The starting design is a 63-residue minibinder that lays two helices against its target, a Phage-Barnase-EndoU-ColicinE5/D-RelE like nuclease 3 domain-containing protein from Hyphomicrobiales. The complexes are modelled and the binding outcomes predicted from them; nothing here is measured.

The target, possibly a single domain of the protein: MSYNKLTPLKLGPLPVETLKAFGIMAAPGEVVFTVAAQKHAIKGHAEEFALCLRYIDRAVQSPTHVGQAPQHKDVGVELIYEHVVDKVIILVAVHLEQTKDGNYIVKSTYPIARDKLERRIRKKFIVATK

The starting binder: DMSEEMEKEVKKFLEVVMNIILDIYRKGQKEKAHKMMATLLHIFKDSPVLYSYISDYYKKNFQ

Here is the predicted structure of the unmutated complex.
Amino acid sequence: MSYNKLTPLKLGPLPVETLKAFGIMAAPGEVVFTVAAQKHAIKGHAEEFALCLRYIDRAVQSPTHVGQAPQHKDVGVELIYEHVVDKVIILVAVHLEQTKDGNYIVKSTYPIARDKLERRIRKKFIVATK
Amino acid sequence: DMSEEMEKEVKKFLEVVMNIILDIYRKGQKEKAHKMMATLLHIFKDSPVLYSYISDYYKKNFQ
Repeated sequence: MSYNKLTPLKLGPLPVETLKAFGIMAAPGEVVFTVAAQKHAIKGHAEEFALCLRYIDRAVQSPTHVGQAPQHKDVGVELIYEHVVDKVIILVAVHLEQTKDGNYIVKSTYPIARDKLERRIRKKFIVATK
Repeated sequence: DMSEEMEKEVKKFLEVVMNIILDIYRKGQKEKAHKMMATLLHIFKDSPVLYSYISDYYKKNFQ
């Protein structure tokens, strides 16, 4: 099996103005999904990850919700895209520590259930951007 | 809508995944592989370029 065709996915700029509105300060930079992370996702979660890839650019560039997980020792942000018609909710967790080249690295991405989204909103862990 | 450049990158990922599914098919788990391909088609049902790419791979390789 050959993974040598994979290249880093450049997902567009971190939505710094949106994050600033919710008290999360970050410098401009591009969000990248590394080859190593793609290989890991293929081995364990290929179909689930394919679903995430369908919407991940929207989640990064135009998140419908943003926030931070309740217990992180690492400084990170969660970018969420809800596609109401397709009933899909994608979460993209991004490290806020930039690489040497000024990039932000996707930590993980996965779909979430609507009730988890609603619970996080009620607990103020995440907020709608509109 | 997904940019042309992003579509190109996602095709690379999909080819790797579909090669894995094809190997599952050839090793005798044919019903599982068919279900996995059907899932990919459903995920990209509203993305004509990617849907056609998956469909063409499926028709060509899964006999």

Along the binder's first helix, M6, E9, E15, V16 and I20 follow the target's N-terminal stretch, while F13 sits among target L6, I42, F49, A50 and L53. On the second helix, M36 and T39 lean against target E47, and I43 and F44 cover target A50 and R54. Each trial alters the best design so far, the incumbent, and is judged against it.

## Trial 1: T39R

Will the target be bound less tightly after T39R? No, the prediction is about equally tight. Arginine could pair with the acidic target E47, but here it only rests against it, as threonine does, and forms no salt bridge. The incumbent keeps T39.

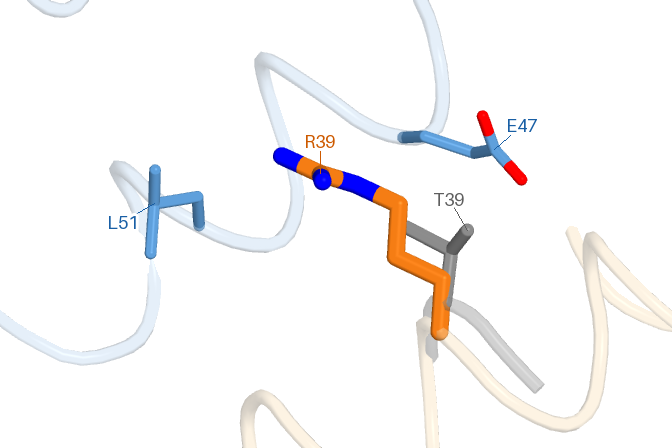
T39R beside target E47 and L51, with the old side chain gray, the new one orange and target residues blue. Dashes in these pictures mark polar contacts in a single prediction; the discussion ignores those that don't recur across predictions.

## Trial 2: M6F

Is M6F a gain-of-affinity mutation? Yes, predicted affinity improves. Methionine, on the first helix, reaches only target L11, whereas phenylalanine also meets L9 and D57. The broad ring plausibly covers this leucine patch more fully. M6F is carried forward.

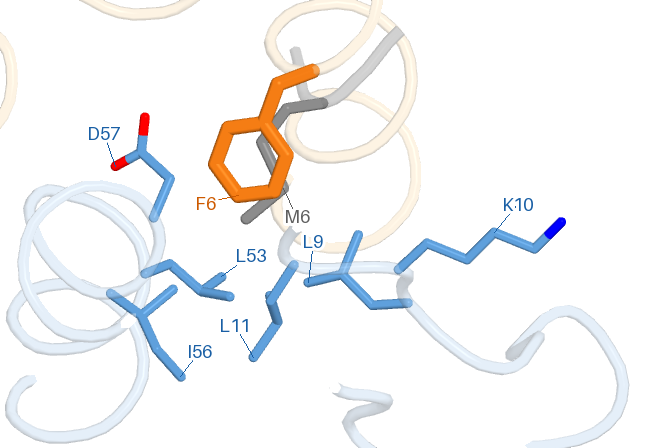
M6F among target L9, L11, I56 and D57.

## Trial 3: K45N

Does K45N make the binder hold the target better? No, it is predicted to bind worse. In the loop after the binder's second helix, K45 forms a salt bridge with target D86. The shorter, neutral asparagine finds no lasting partner, and may leave the repulsion between binder D46 and target D86 uncompensated. K45 stays.

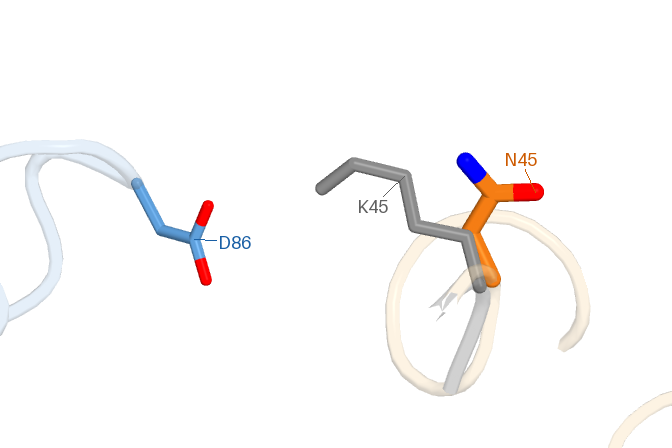
K45N near target D86.

## Trial 4: M36R

Does M36R favour or disfavour binding? In the model, it favours binding. Arginine keeps methionine's contact with target E47 and adds a salt bridge, the likely source of the gain. Binder V16 and V17 also pick up target I42. Notice that the design improves even though binder K45 loses its bridge to target D86. M36R joins the incumbent.

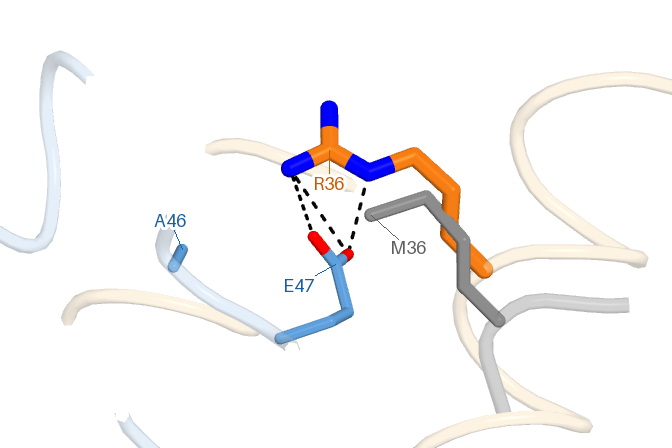
M36R beside target A46 and E47.

## Trial 5: R36Q

Will the target be held less tightly after R36Q? Yes, the prediction is weaker binding. Glutamine still lies against target E47, but offers a neutral hydrogen bond in place of the salt bridge. That suggests the charge matters, and R36 remains.

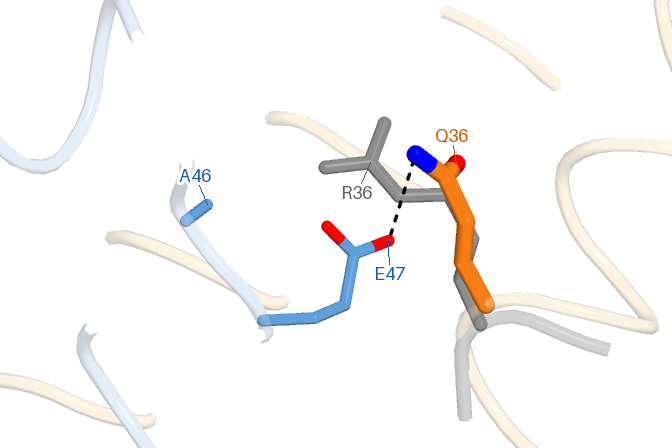
R36Q beside target A46 and E47.

## Trial 6: F6M

Is the reversal F6M a gain for affinity? No, computed affinity is about unchanged. Methionine gives up target L9 and I56 but holds L11 and, this time, D57, while binder K12 gains target T7. These contacts may compensate, so the ring's earlier advantage seems to depend on context. The incumbent retains F6.

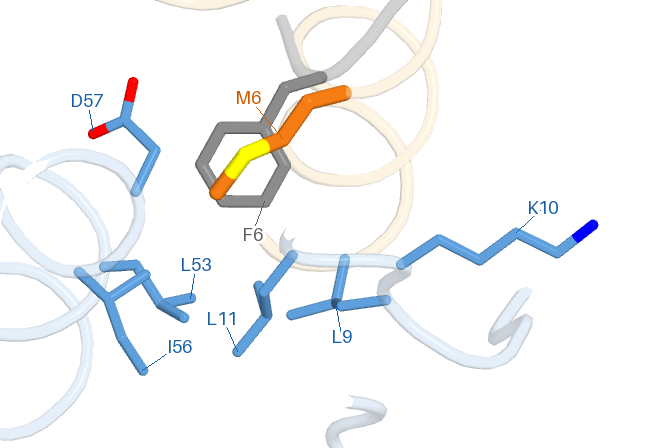
F6M among target L9, L11, I56 and D57.

## Trial 7: F44V

Does F44V make for a better binder? No, predicted binding is far worse. Phenylalanine extends from the second helix to target A50 and R54. With valine, the binder cannot be placed reliably, so we have no new contacts to read. Perhaps the small, branched side chain cannot span the gap. The mutation is dropped.

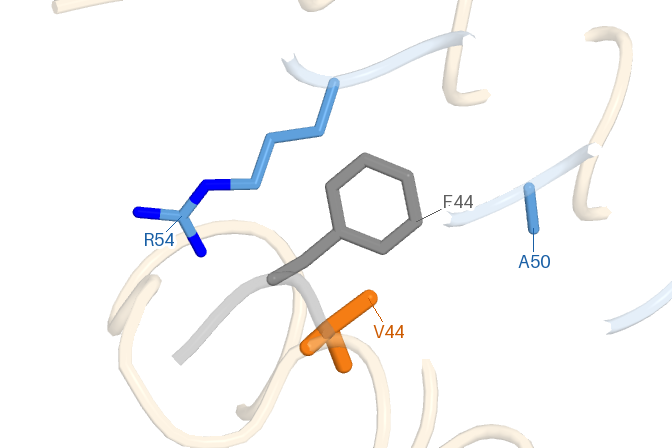
F44V with target A50 and R54.

## Trial 8: F44Y

Would you say F44Y favours or disfavours binding? It is predicted to favour it. Tyrosine preserves the ring's contacts with target A50 and R54 and adds a hydrogen bond to the backbone of A50. Binder K12 also meets target T7. A polar anchor added without sacrificing packing probably explains the gain, and F44Y is kept.

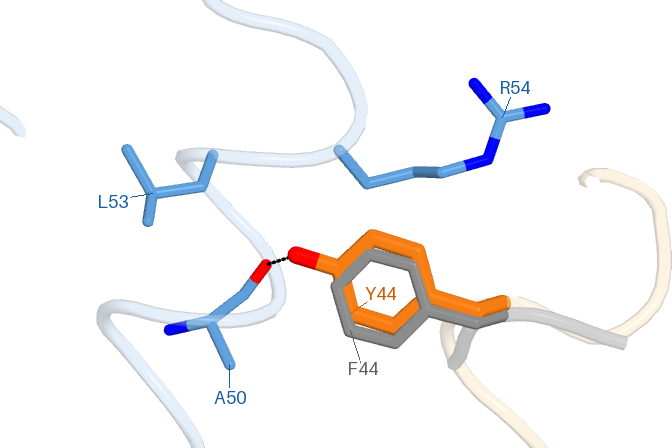
F44Y with target A50, L53 and R54.

## Trial 9: K30Y

Will K30Y loosen the hold on the target? No, the modelled hold is about as tight. Neither side chain makes sustained contact with the target from this second-helix position. A salt bridge appears elsewhere, between binder E9 and target K10, without evident benefit. K30 stays.

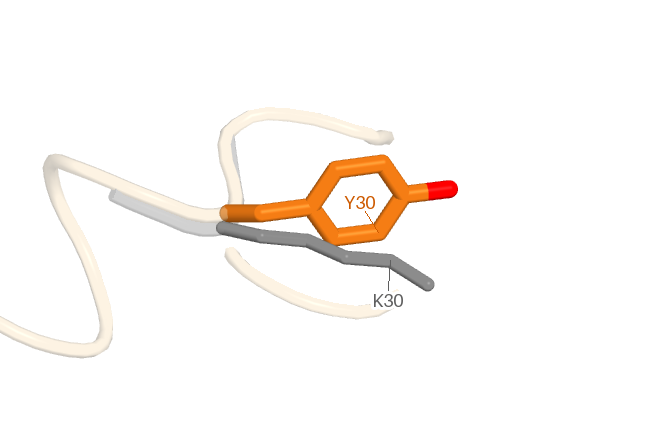
K30Y, with no target residue close enough to draw.

## Trial 10: V10W

Does V10W bring a gain in affinity? No, predicted affinity falls sharply. Valine, on the first helix, only grazes target L9. Tryptophan presses against target L9 and L53 and hydrogen-bonds to the L53 backbone, but binder F6 loses target L9, L11 and I56. The bulky ring apparently wins its contacts by crowding out a neighbour. We keep V10.

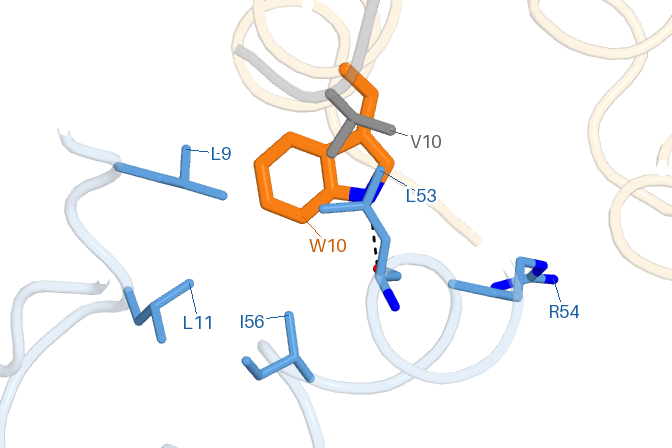
V10W among target L9, L11, L53 and I56.

## Trial 11: R36K

Does R36K help the binder grip the target? No, it is expected to bind worse. Lysine retains both the packing and the salt bridge with target E47, so the contacts do not explain the loss. Arginine's flat guanidinium group may meet the carboxylate with better geometry. R36 is retained.

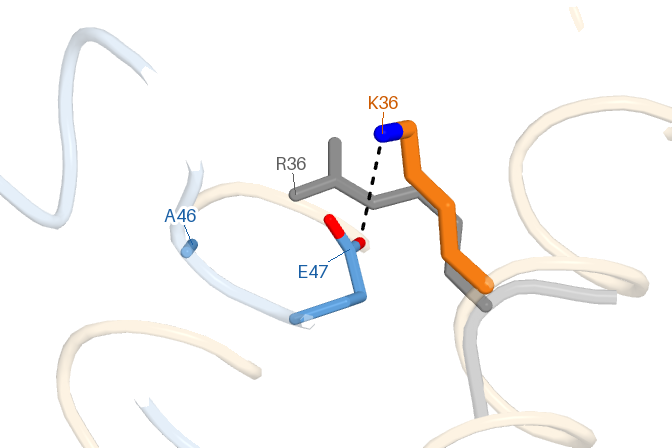
R36K beside target A46 and E47.

## Trial 12: E9L

Is E9L favourable or unfavourable to binding? It is strongly unfavourable in the prediction. This first-helix glutamate lies along target L9 and K10 and hydrogen-bonds to the K10 backbone. Leucine keeps only target L9, and the contacts of binder F6, K12, F13 and V17 shift. The target's exposed strand backbone may prefer a polar partner. E9 stays.

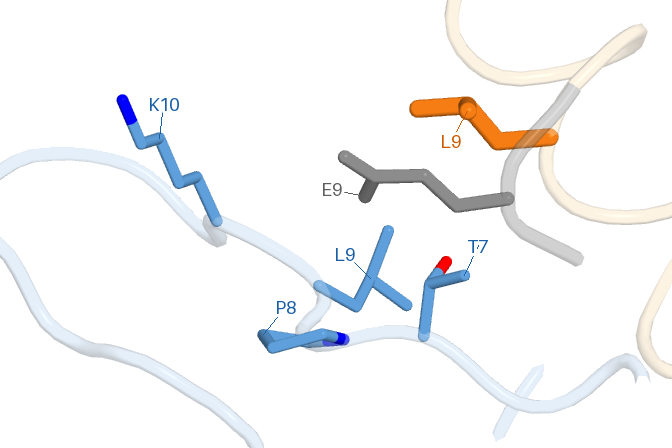
E9L along target T7, P8, L9 and K10.

## Trial 13: F6Y

Will the target be bound less tightly after F6Y? Yes, far less tightly, by prediction. Tyrosine gains a hydrogen bond to the backbone of target L53 but leaves L11 and I56, and binder E9 loses its bond to target K10. Compare binder position 44, where adding a hydroxyl preserves the packing. Here, satisfying it seems to draw the ring off its hydrophobic seat. F6 remains.

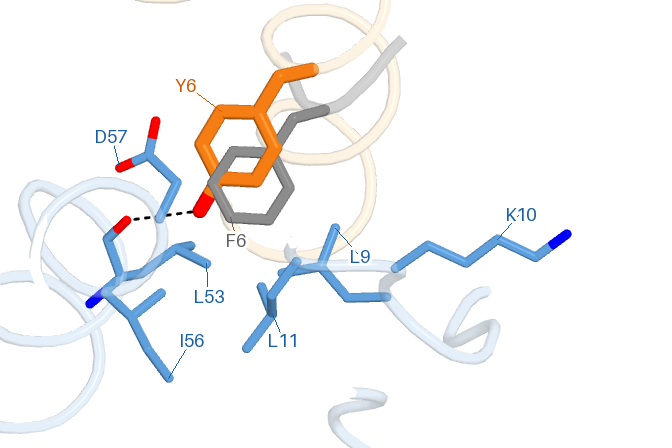
F6Y among target L9, L11, L53, I56 and D57.

## Trial 14: K8R/F13R/M18A

Is K8R/F13R/M18A a gain-of-affinity combination? Yes, computed affinity improves. All three lie on the first helix, but positions 8 and 18 have no regular target partner before or after. Binder R13 keeps phenylalanine's contacts with target F49 and L53, trades L6 and I42 for L9, and hydrogen-bonds to Q38 and to the side chain and backbone of T7.

Meanwhile, binder L14, V17 and Y44 gain contacts, while E9, K12 and E15 lose some. Arginine's nonpolar stem and polar tip plausibly suit this mixed site, but no mutation is tested alone, so none can claim the credit. All three are carried forward.

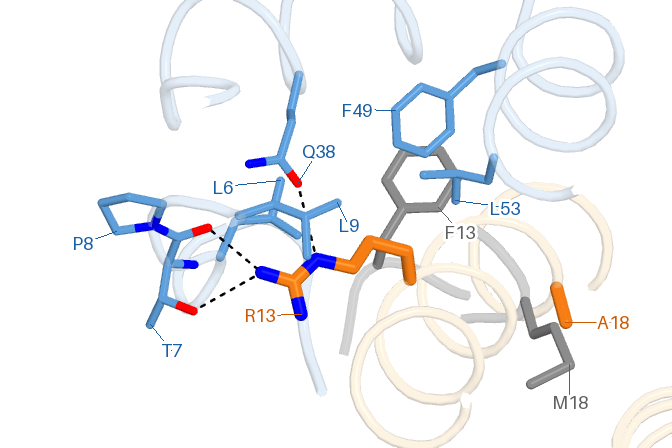
F13R and M18A, with target T7, L9, Q38, F49 and L53.

## Trial 15: V17Q

Does V17Q improve binding to the target? No, modelled binding is far worse. From the first helix, valine nestles against target A46 and F49, whereas glutamine meets I42 instead. Binder L14 also loses target A50, and binder R36 parts from target E47. A longer, polar side chain on this nonpolar patch seems to unsettle both helices. V17 is kept.

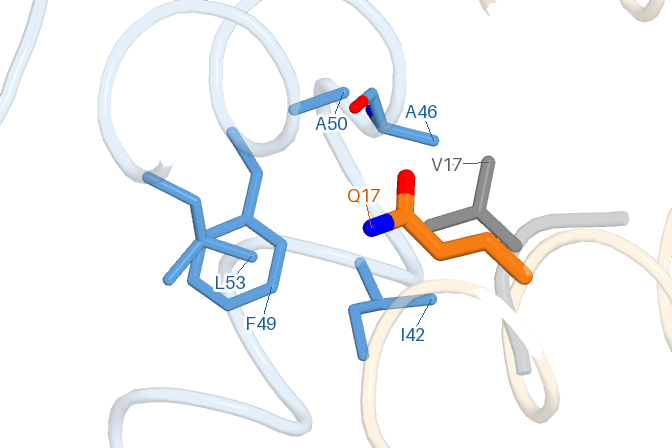
V17Q among target I42, A46, F49 and A50.

## Trial 16: K12L

Does K12L work for or against binding? It does neither, as far as the prediction shows. This first-helix lysine now has no persistent partner. Leucine reaches target K5, which also forms a salt bridge with binder E15, but binder S47 loses a hydrogen bond to target R54. The changes may cancel, and the incumbent stands.

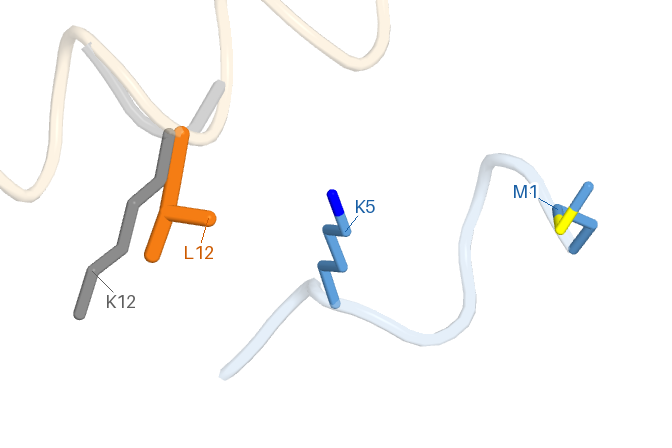
K12L near target M1 and K5.

## Trial 17: D1Q

Will D1Q leave the target less tightly bound? No, predicted binding is about the same. Aspartate at the binder's N-terminus has no settled contact, and glutamine merely brushes target R58. The position is probably too peripheral to matter much. D1 stays.

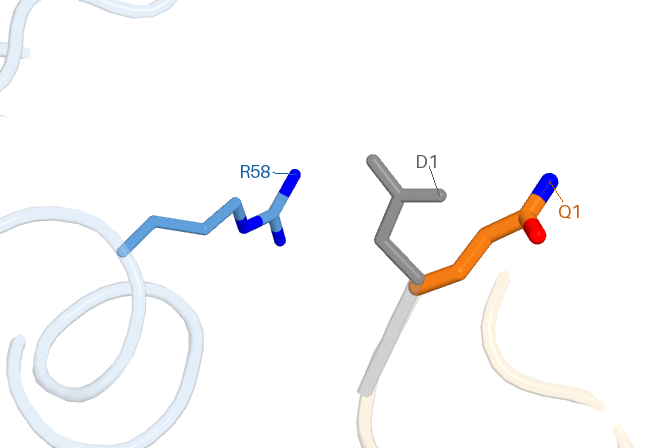
D1Q near target R58.

## Trial 18: I43Y

Does I43Y raise affinity? No, computed affinity is essentially unchanged. On the second helix, isoleucine covers target A50, L51 and R54. Tyrosine lies against E47 and L51 instead, with a backbone hydrogen bond to R54. This looks like an even exchange, and the incumbent keeps I43.

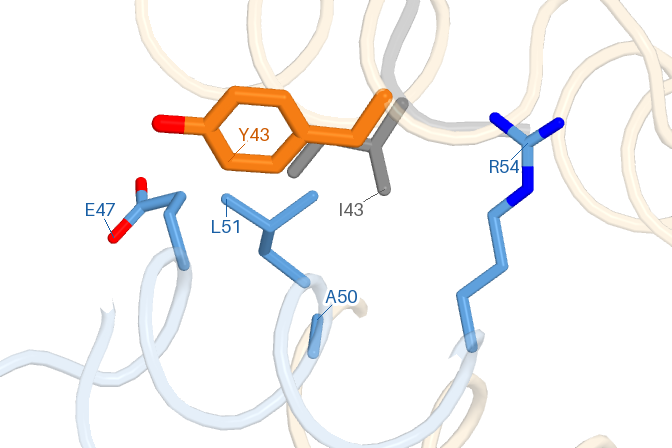
I43Y with target E47, A50, L51 and R54.

## What this target wants

The best design carries M6F/K8R/F13R/M18A/M36R/F44Y. It is predicted to bind far better than the start, with a confidently modelled interface.

Its sequence: DMSEEFEREVKKRLEVVANIILDIYRKGQKEKAHKRMATLLHIYKDSPVLYSYISDYYKKNFQ

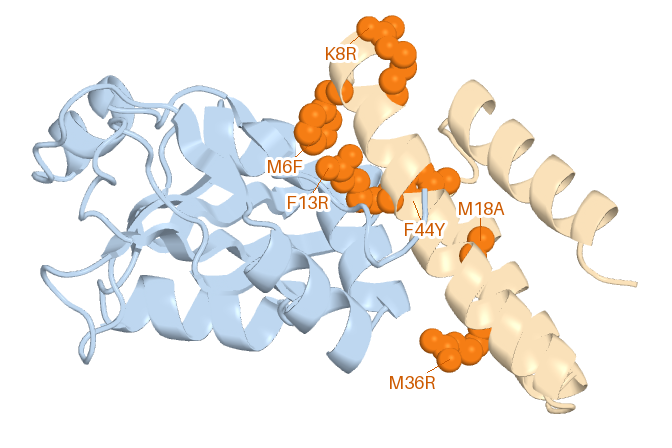
The whole final complex, with the target pale blue, the binder pale orange and side chains that differ from the start as orange spheres.

On the binder's first helix, the predictions favour phenylalanine at 6 against the target's leucine patch, with methionine comparable in one setting. They favour compact valines at 10 and 17, and glutamate over leucine at 9. Arginine at 13, tested only alongside other mutations, combines packing with hydrogen bonds to target T7 and Q38.

On the second helix, they favour arginine at 36 facing target E47, where neither lysine nor glutamine matches it. Position 44 does best with an aromatic ring over target A50 and R54, preferably tyrosine, while 43 accepts isoleucine or tyrosine. The mutations tried at binder positions 1, 12, 30 and 39 make little difference.

The predictions argue against tyrosine at 6, tryptophan at 10, glutamine at 17, valine at 44 and, at least while K45 pairs with target D86, asparagine at 45. Above all, they favour new contacts that leave the surrounding hydrophobic packing well seated.